# Substitutions in a minibinder against MoeB

The target is molybdopterin biosynthesis protein MoeB from unclassified Syntrophaceae, possibly a single domain of it.

Target sequence: MRISAADVYQSVKEGKATLVCAYKQEEICRSMWIDGAVSLSEFESRLPGPAKDHAIIFYCGSGVVAARIAGTYLNRGYTNIKVLDGGIAAWKKAGYSLAGEK

Starting binder sequence: QNEILKIIKRYIKYLIKLFKAVITKDKNFKDKLKTLQKKIISKFDQFEDKFENLSKEDIDDFIDFVEDITEFLLTQLKS

Co-folded model of the target and the binder:
């Protein structure tokens, strides 16, 4: 399921969802970091800790990589998986900043 | 195996061209991407070393690697 930048911002701010940068290549995430996000490797280190119905939101540059990664977690039995619609491009277009930007 | 290596070599050349295009668009991007560039070159060297011993997992890992890099670079060119 796709989720807007505004809803991602609100869900993360409220502590209701875990925001995950979907790139396996972690160095990419460092160039487009949303405040409060964890890397995919950090998220994997927490498993199986989160409940299968915990809200998890994946993001990447455009949403394409995030959608594929989300699908692998759906196959593993996670039931509340969302993808930031339009990725970082949409995040910036909605007026939200990245980590280290003001 | 030899066909797989040919495909890998072709895709690495494509990634290098994408890097050059991104850097040409924004020269300050070169320094930020140096680690990623080194990783691409290293990945190719690793595949050459394993040539006759490439596993399905090695190929799947390469596909994941190139997907991340390609999607990221194309996003930078379109912004």
């Amino acid at each position: 399921m796709r989720i807007s930048a505004a809803d991602v911002y609100q869900s993360v701010k409220e502590g209701k969802a875990t925001l995950v940068c979907a790139y396996k290549q972690e160095e990419i995430c460092r160039s487009m970091w949303i405040d409060g996000a964890v890397s995919l490797s950090e998220f994997e280190s927490r498993l199986p800790g989160p409940a299968k119905d915990h809200a998890i939101i994946f993001y990447c540059g455009s949403g394409v990589v995030a959608a594929r990664i989300a699908g692998t977690y759906l196959n593993r039995g996670y039931t509340n998986i969302k993808v930031l619609d339009g990725g970082i491009a949409a995040w910036k277009k909605a007026g939200y900043s990245l980590a280290g930007e003001k | 195996q030899n066909e797989i290596l040919k495909i890998i070599k072709r895709y690495i050349k494509y990634l290098i061209k994408l890097f050059k295009a991104v850097i040409t668009k924004d020269k300050n991007f070169k320094d930020k991407l140096k680690t990623l560039q080194k990783k691409i070159i290293s990945k190719f060297d690793q595949f050459e070393d394993k040539f006759e011993n490439l596993s399905k997992e090695d190929i799947d890992d390469f596909i994941d690697f190139v997907e991340d890099i390609t999607e990221f670079l194309l996003t930078q060119l379109k912004s």

All structures and binding effects described here are computed predictions, with no measurements behind them.

## 1. p.Lys32Leu + p.Glu71Asp

This design ranks better than the starting binder and becomes the parent. In binder helix 2, Leu32 rests against target Glu27, where lysine made no steady contact. In helix 3, the shorter Asp71 gives up packing with target Cys60 but keeps hydrogen bonds to target Tyr23, Ser62 and the Gly61–Ser62 backbone. A carboxylate suits this loop's hydrogen-bond donors, though either substitution could account for the gain.

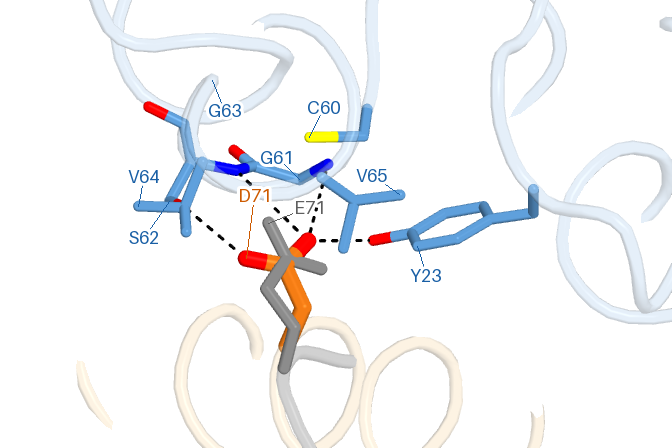
Binder p.Glu71Asp beside target Tyr23, Gly61 and Ser62, with the old side chain gray, the new one orange and target residues blue. Here and below, any dashes link polar atoms that lie close in one sampled model; the description keeps to bonds found in a majority of the models.

## 2. p.Leu36Ala

Predicted binding is weaker, so the parent stays. Binder Leu36, in helix 2, lies against target Glu27 and Ile28, and alanine reaches neither. Binder Ile69 and Phe72 pick up contacts with target Ile28 and Ser31, respectively, but these apparently cannot replace the leucine's nonpolar bulk.

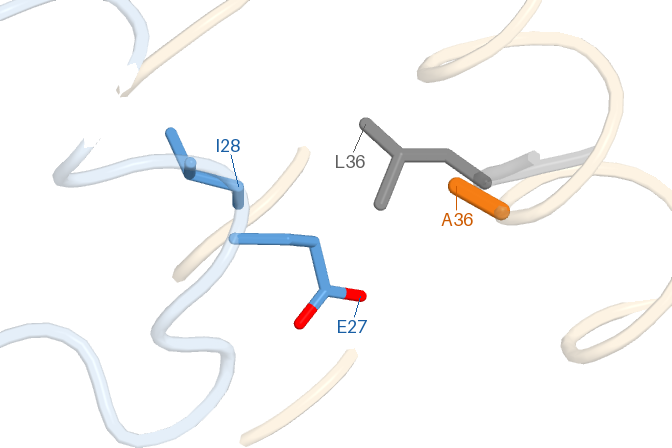
Binder p.Leu36Ala with target Glu27 and Ile28.

## 3. p.Phe29Tyr + p.Asp71Ser

Predicted affinity is much lower, and the pair is dropped. Either aromatic ring at binder loop position 29 only grazes target Ser31. Binder Ser71, shorter and uncharged, loses all of the aspartate's hydrogen bonds and just brushes target Tyr23 and Val65. That lost network is the likelier cause.

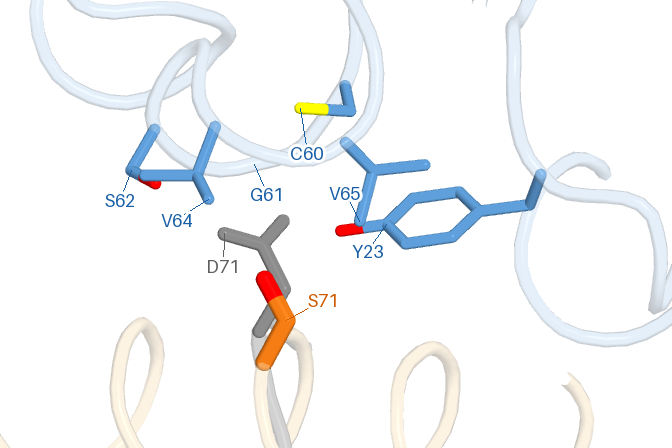
Binder p.Asp71Ser near target Tyr23, Gly61, Ser62 and Val65.

## 4. p.Leu36Tyr + p.Asp71Ser + p.Phe72Leu

The design ranks far worse than the parent and is discarded. It has no reliable placement on the target, so its contacts cannot be read. Serine again removes the binder's carboxylate at 71, while both binder side chains covering target Ile28, Leu36 and Phe72, change size. Their separate effects are unknown.

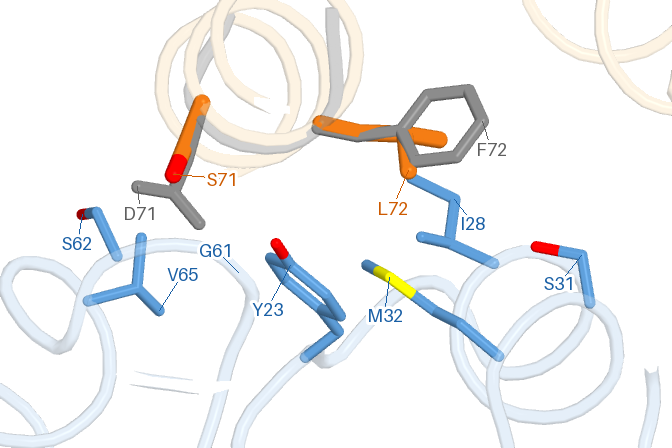
Binder p.Asp71Ser + p.Phe72Leu, laid onto the parent's pose, near target Tyr23, Ile28, Met32 and Ser62.

## 5. p.Lys39Leu

This substitution is predicted to be harmful and is not kept. From helix 2, binder Lys39 donates a hydrogen bond to target Gln25 and forms a salt bridge with target Glu27. Leucine can do neither and hardly reaches Glu27, suggesting that the charged tip is what matters here.

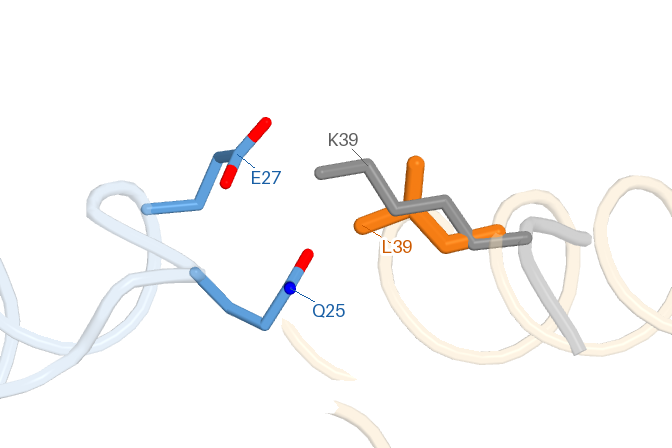
Binder p.Lys39Leu with target Gln25 and Glu27.

## 6. p.Asp64Arg + p.Glu67His + p.Phe72Ile

Predicted binding is much weaker, and the parent stands. Binder Asp64 forms salt bridges with target Lys24 and Arg68, whereas arginine puts a positive charge close to Lys24. Binder His67 still touches target Arg68 but lacks glutamate's salt bridge. Binder Ile72 keeps target Ile28 and loses Met32. Despite extra packing from helix 2, removing two acids opposite a basic patch probably costs heavily.

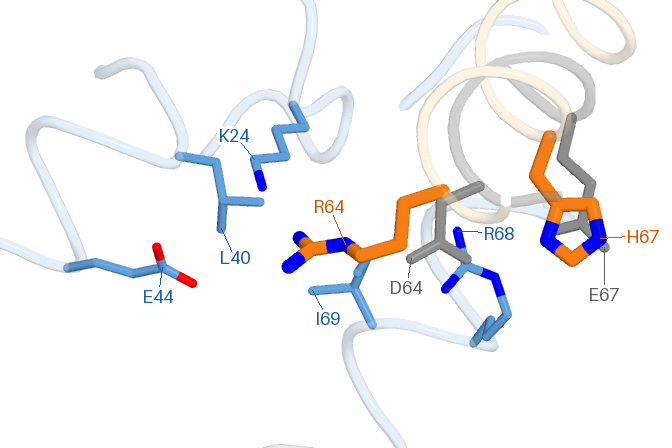
Binder p.Asp64Arg + p.Glu67His facing target Lys24, Arg68 and Ile69.

## 7. p.Leu33Ala

The design is expected to be a stronger binder and becomes the parent. Neither residue at binder position 33, in helix 2, steadily touches the target. Elsewhere, binder Phe29 settles against target Ser31 and binder Phe72 leaves target Met32. The effect may be indirect, as the contacts do not clearly explain it.

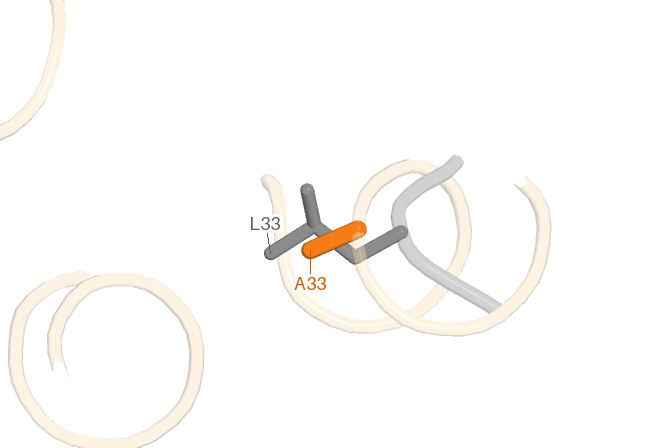
Binder p.Leu33Ala, with no target residue close enough to draw.

## 8. p.Leu32Asn + p.Asp68Pro

This pair ranks far worse and is set aside. No trustworthy bound pose emerges. In the parent, binder Leu32 contacts target Glu27, and binder Asp68 accepts hydrogen bonds from the backbone of target Lys24 and Gln25. Proline cannot supply those bonds and may distort helix 3, although the asparagine could also contribute.

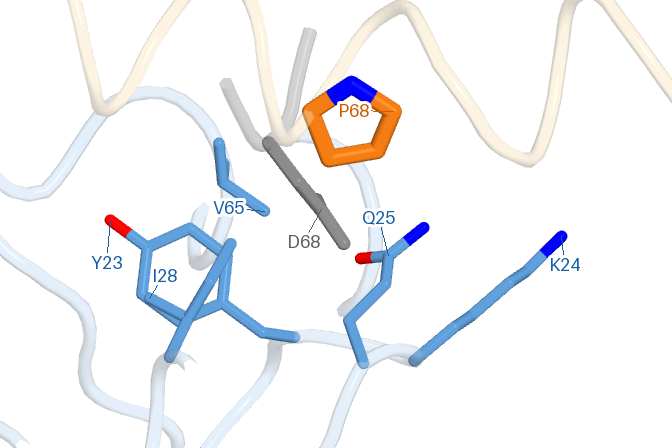
Binder p.Asp68Pro near target Tyr23, Lys24 and Gln25.

## 9. p.Asp68Asn + p.Leu74Gln

Together these are predicted to be harmless but no help, so the parent stays. Binder Asn68 loses the backbone hydrogen bonds, yet still bonds to target Gln25 and sits against Tyr23. The salt bridge to target Lys24 passes from binder Asp64 to Asp61, and binder position 74 remains out of contact. A small polar side chain at binder position 68 seems sufficient here, even without charge.

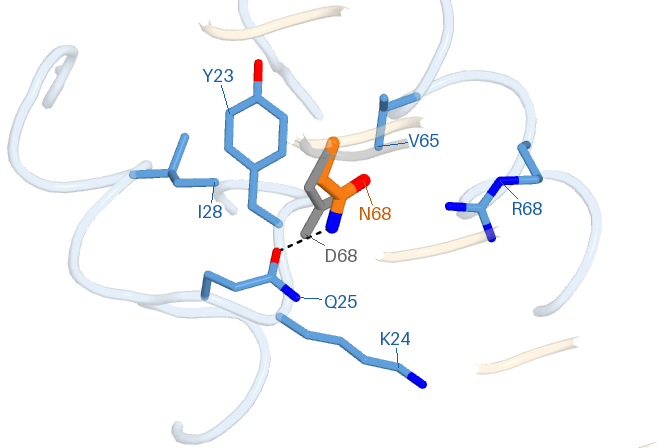
Binder p.Asp68Asn with target Tyr23, Lys24 and Gln25.

## 10. p.Glu67Tyr + p.Asp68Leu + p.Phe72Ile

Predicted affinity is lower, and none of these is retained. Binder Tyr67 lies against target Val64 and Arg68 without a salt bridge. Binder Leu68 touches only target Tyr23, and binder Ile72 loses target Ile28. The pose shifts, adding helix 3 contacts around target Cys60, Ser62 and Val64 while binder Leu32 and Leu36 leave target Glu27. The new packing seems a poor trade for the lost interactions.

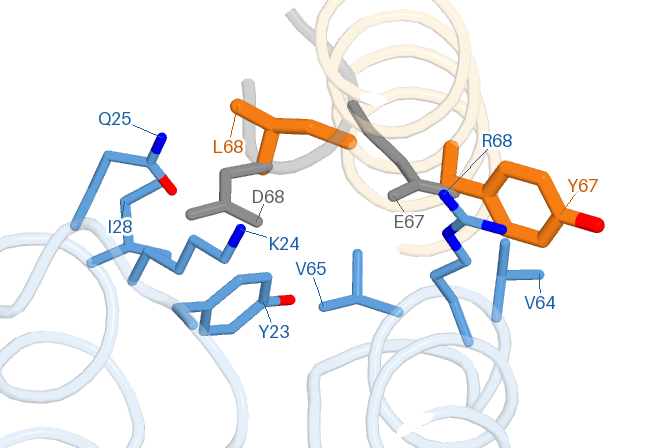
Binder p.Asp68Leu + p.Glu67Tyr near target Tyr23, Gln25, Val64 and Arg68.

## 11. p.Ile40Met + p.Glu67Asp + p.Ser79Gln

Predicted binding is stronger, making this the new parent. Binder Asp67 keeps the salt bridge to target Arg68 but sheds glutamate's packing, which suggests that charge matters more than length. Binder Met40 makes no steady contact, and the terminal Gln79 skims target Lys92. Binder Thr75 gains contact with target Met32, and binder Gln76 hydrogen-bonds to target Ser31. No single substitution can take the credit.

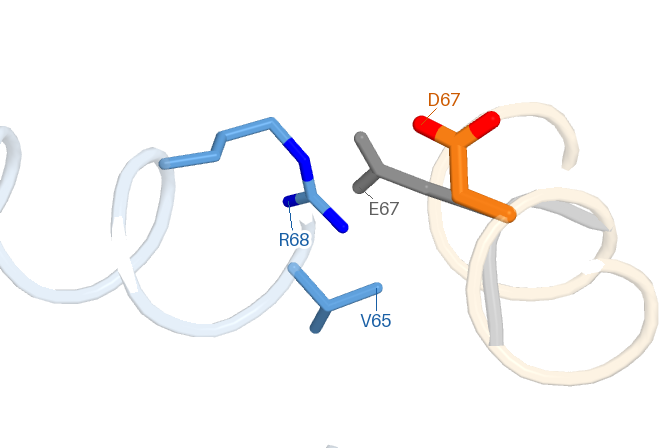
Binder p.Glu67Asp with target Val65 and Arg68.

## 12. p.Phe29Gly + p.Val66Leu + p.Leu74Gln

This design ranks better and replaces the parent. Glycine removes binder Phe29's contacts with target Arg30 and Ser31, while binder positions 66 and 74, in helix 3, have no steady target contact before or after. Binder Asp71 gains a hydrogen bond to the backbone of target Ser62, and binder Gln76 loses its bond to target Ser31. The ring appears dispensable, but the contacts leave the gain largely unexplained.

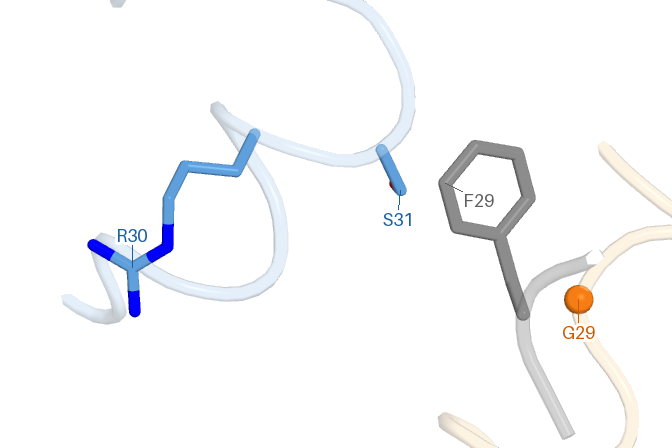
Binder p.Phe29Gly beside target Arg30 and Ser31.

## 13. p.Lys6Ala + p.Leu73Asn + p.Thr75Phe

Predicted affinity is essentially unchanged, and the parent is kept. Binder positions 6, in helix 1, and 73, in helix 3, make no steady target contact. Binder Phe75 retains threonine's contacts with target Met32 and Gly61 and extends to Ile88 and Ala89. The broader nonpolar contact brings no net benefit in this combination.

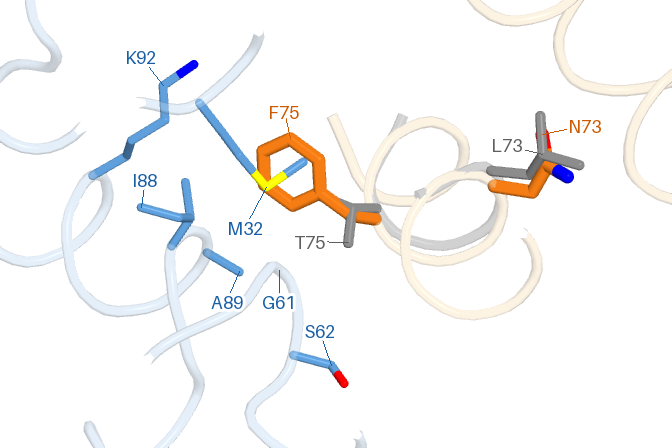
Binder p.Thr75Phe + p.Leu73Asn near target Met32, Gly61, Ile88 and Ala89.

## 14. p.Asp64Asn + p.Asp67Lys + p.Asp71Glu

The design is expected to be a weaker binder and is not carried forward. It adopts a different pose, in which binder Asn64 and Lys67 form none of the former salt bridges to target Lys24 and Arg68. Binder Glu71 merely touches target Val64. Because glutamate made the hydrogen bonds at 71 in the starting binder, the charge changes at 64 and 67 are the likelier cause.

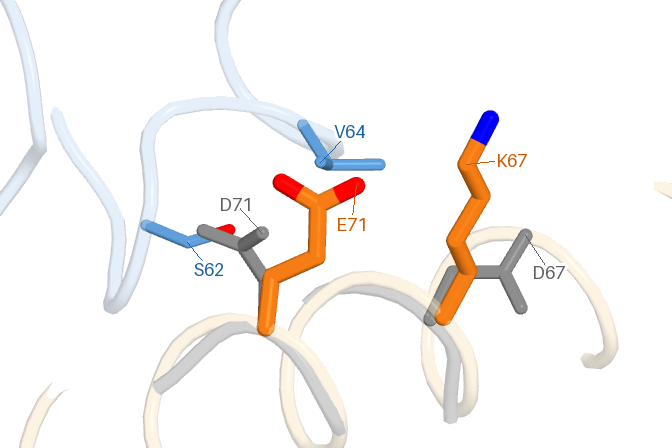
Binder p.Asp71Glu + p.Asp67Lys near target Ser62 and Val64, with the old binder laid onto the new pose.

## 15. p.Leu32Ile + p.Phe65Asn + p.Phe72Ile

This combination is predicted to be very harmful, so the parent remains. Binder Ile32 touches target Ser31 instead of Glu27. Binder Asn65 stays against target Gln25 and adds a backbone hydrogen bond, but binder Lys39 loses its bond to that residue and binder Asp68 its packing there. Binder Ile72 contacts target Ile28 and Met32. Losing two aromatic rings may loosen helix packing, though the contacts alone hardly explain so large a drop.

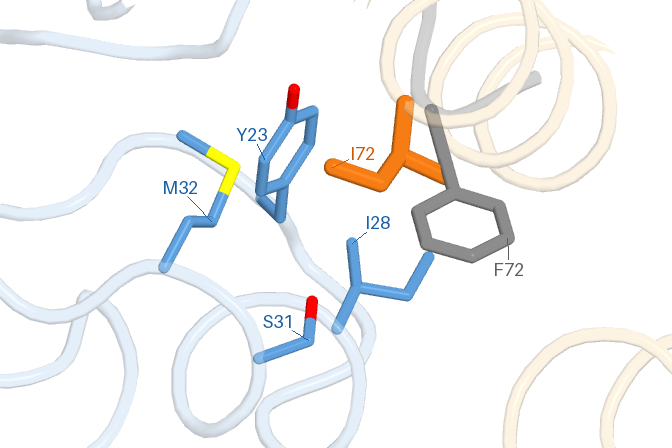
Binder p.Phe72Ile near target Tyr23, Ile28, Ser31 and Met32.

## 16. p.Lys43Arg + p.Glu48Asn + p.Thr75Phe

The design ranks about level with the parent, which is retained. In binder helix 2, Arg43 only brushes target Gln25, and Asn48 makes no steady contact. Binder Phe75 again adds target Ile88 and Ala89 to its neighbours without a net gain, suggesting that this edge tolerates a large ring without rewarding it.

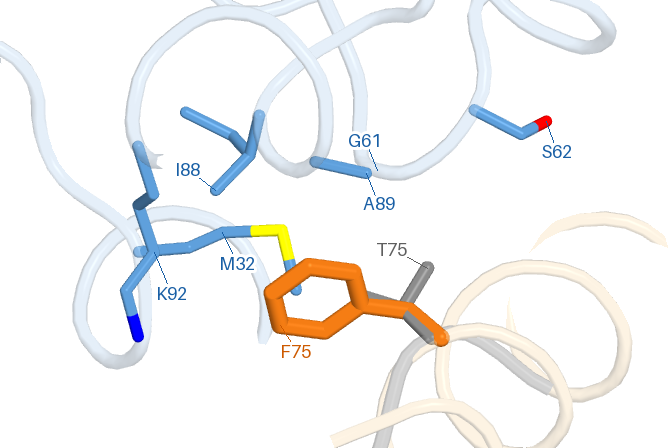
Binder p.Thr75Phe with target Met32, Gly61, Ile88 and Ala89.

## 17. p.Glu48Asn

On its own, this substitution is predicted to be harmless, but it offers no gain and is not adopted. Neither side chain at binder position 48 steadily touches the target, consistent with this charge mattering little.

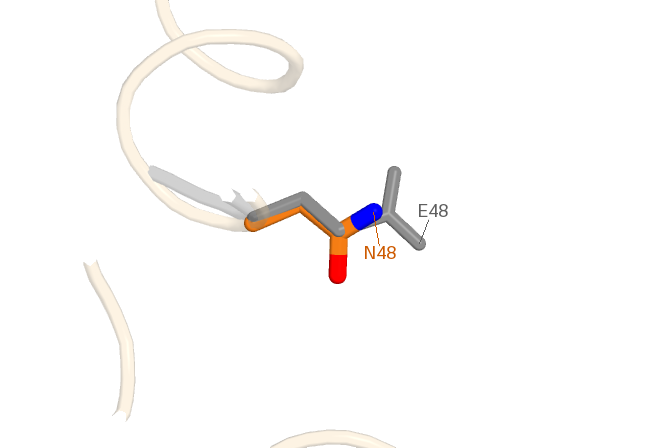
Binder p.Glu48Asn, with no target residue near enough to show.

## The best design and what the predictions favor

Design 12 is the best overall, carrying the substitutions from designs 1, 7, 11 and 12. It ranks far better than the starting binder, and its interface is predicted with confidence.

Final binder sequence: QNEILKIIKRYIKYLIKLFKAVITKDKNGKDLAKTLQKKMISKFDQFEDKFENLSKEDIDDFIDFLDDITDFLQTQLKQ

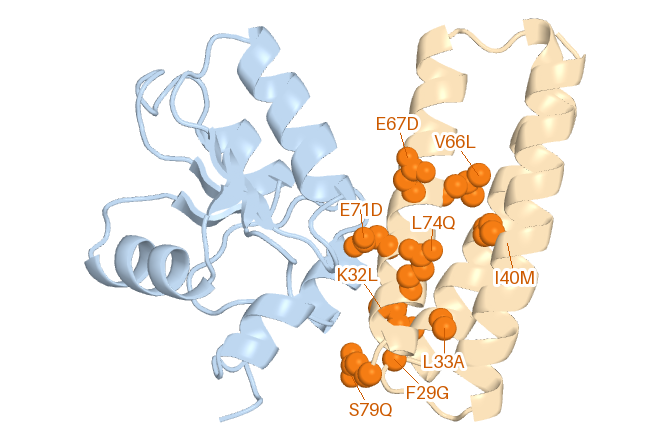
The final complex, with the target pale blue, the binder pale orange and side chains that differ from the start shown as orange spheres.

The predictions favor an acidic face on binder helix 3. Asp71 hydrogen-bonds to target Tyr23 and the Gly61–Ser62 loop, while Asp64 and Asp67 meet the basic patch of target Lys24 and Arg68. Binder position 68 suits a small hydrogen-bonding side chain, aspartate or asparagine, beside target Gln25.

On binder helix 2, single substitutions support a bulky nonpolar Leu36 over target Glu27 and Ile28, and a positive Lys39 between target Gln25 and Glu27. Binder Leu32 on target Glu27, Phe65 on target Gln25 and Phe72 on target Ile28 also look worth keeping, although they change only in combinations. Binder position 75 accepts threonine or phenylalanine.

The predictions disfavor alanine at binder position 36 and leucine at 39. With less certainty about individual causes, they also argue against positive charge at binder positions 64 and 67, proline or leucine at 68, serine at 71, and smaller aliphatic replacements for Phe72.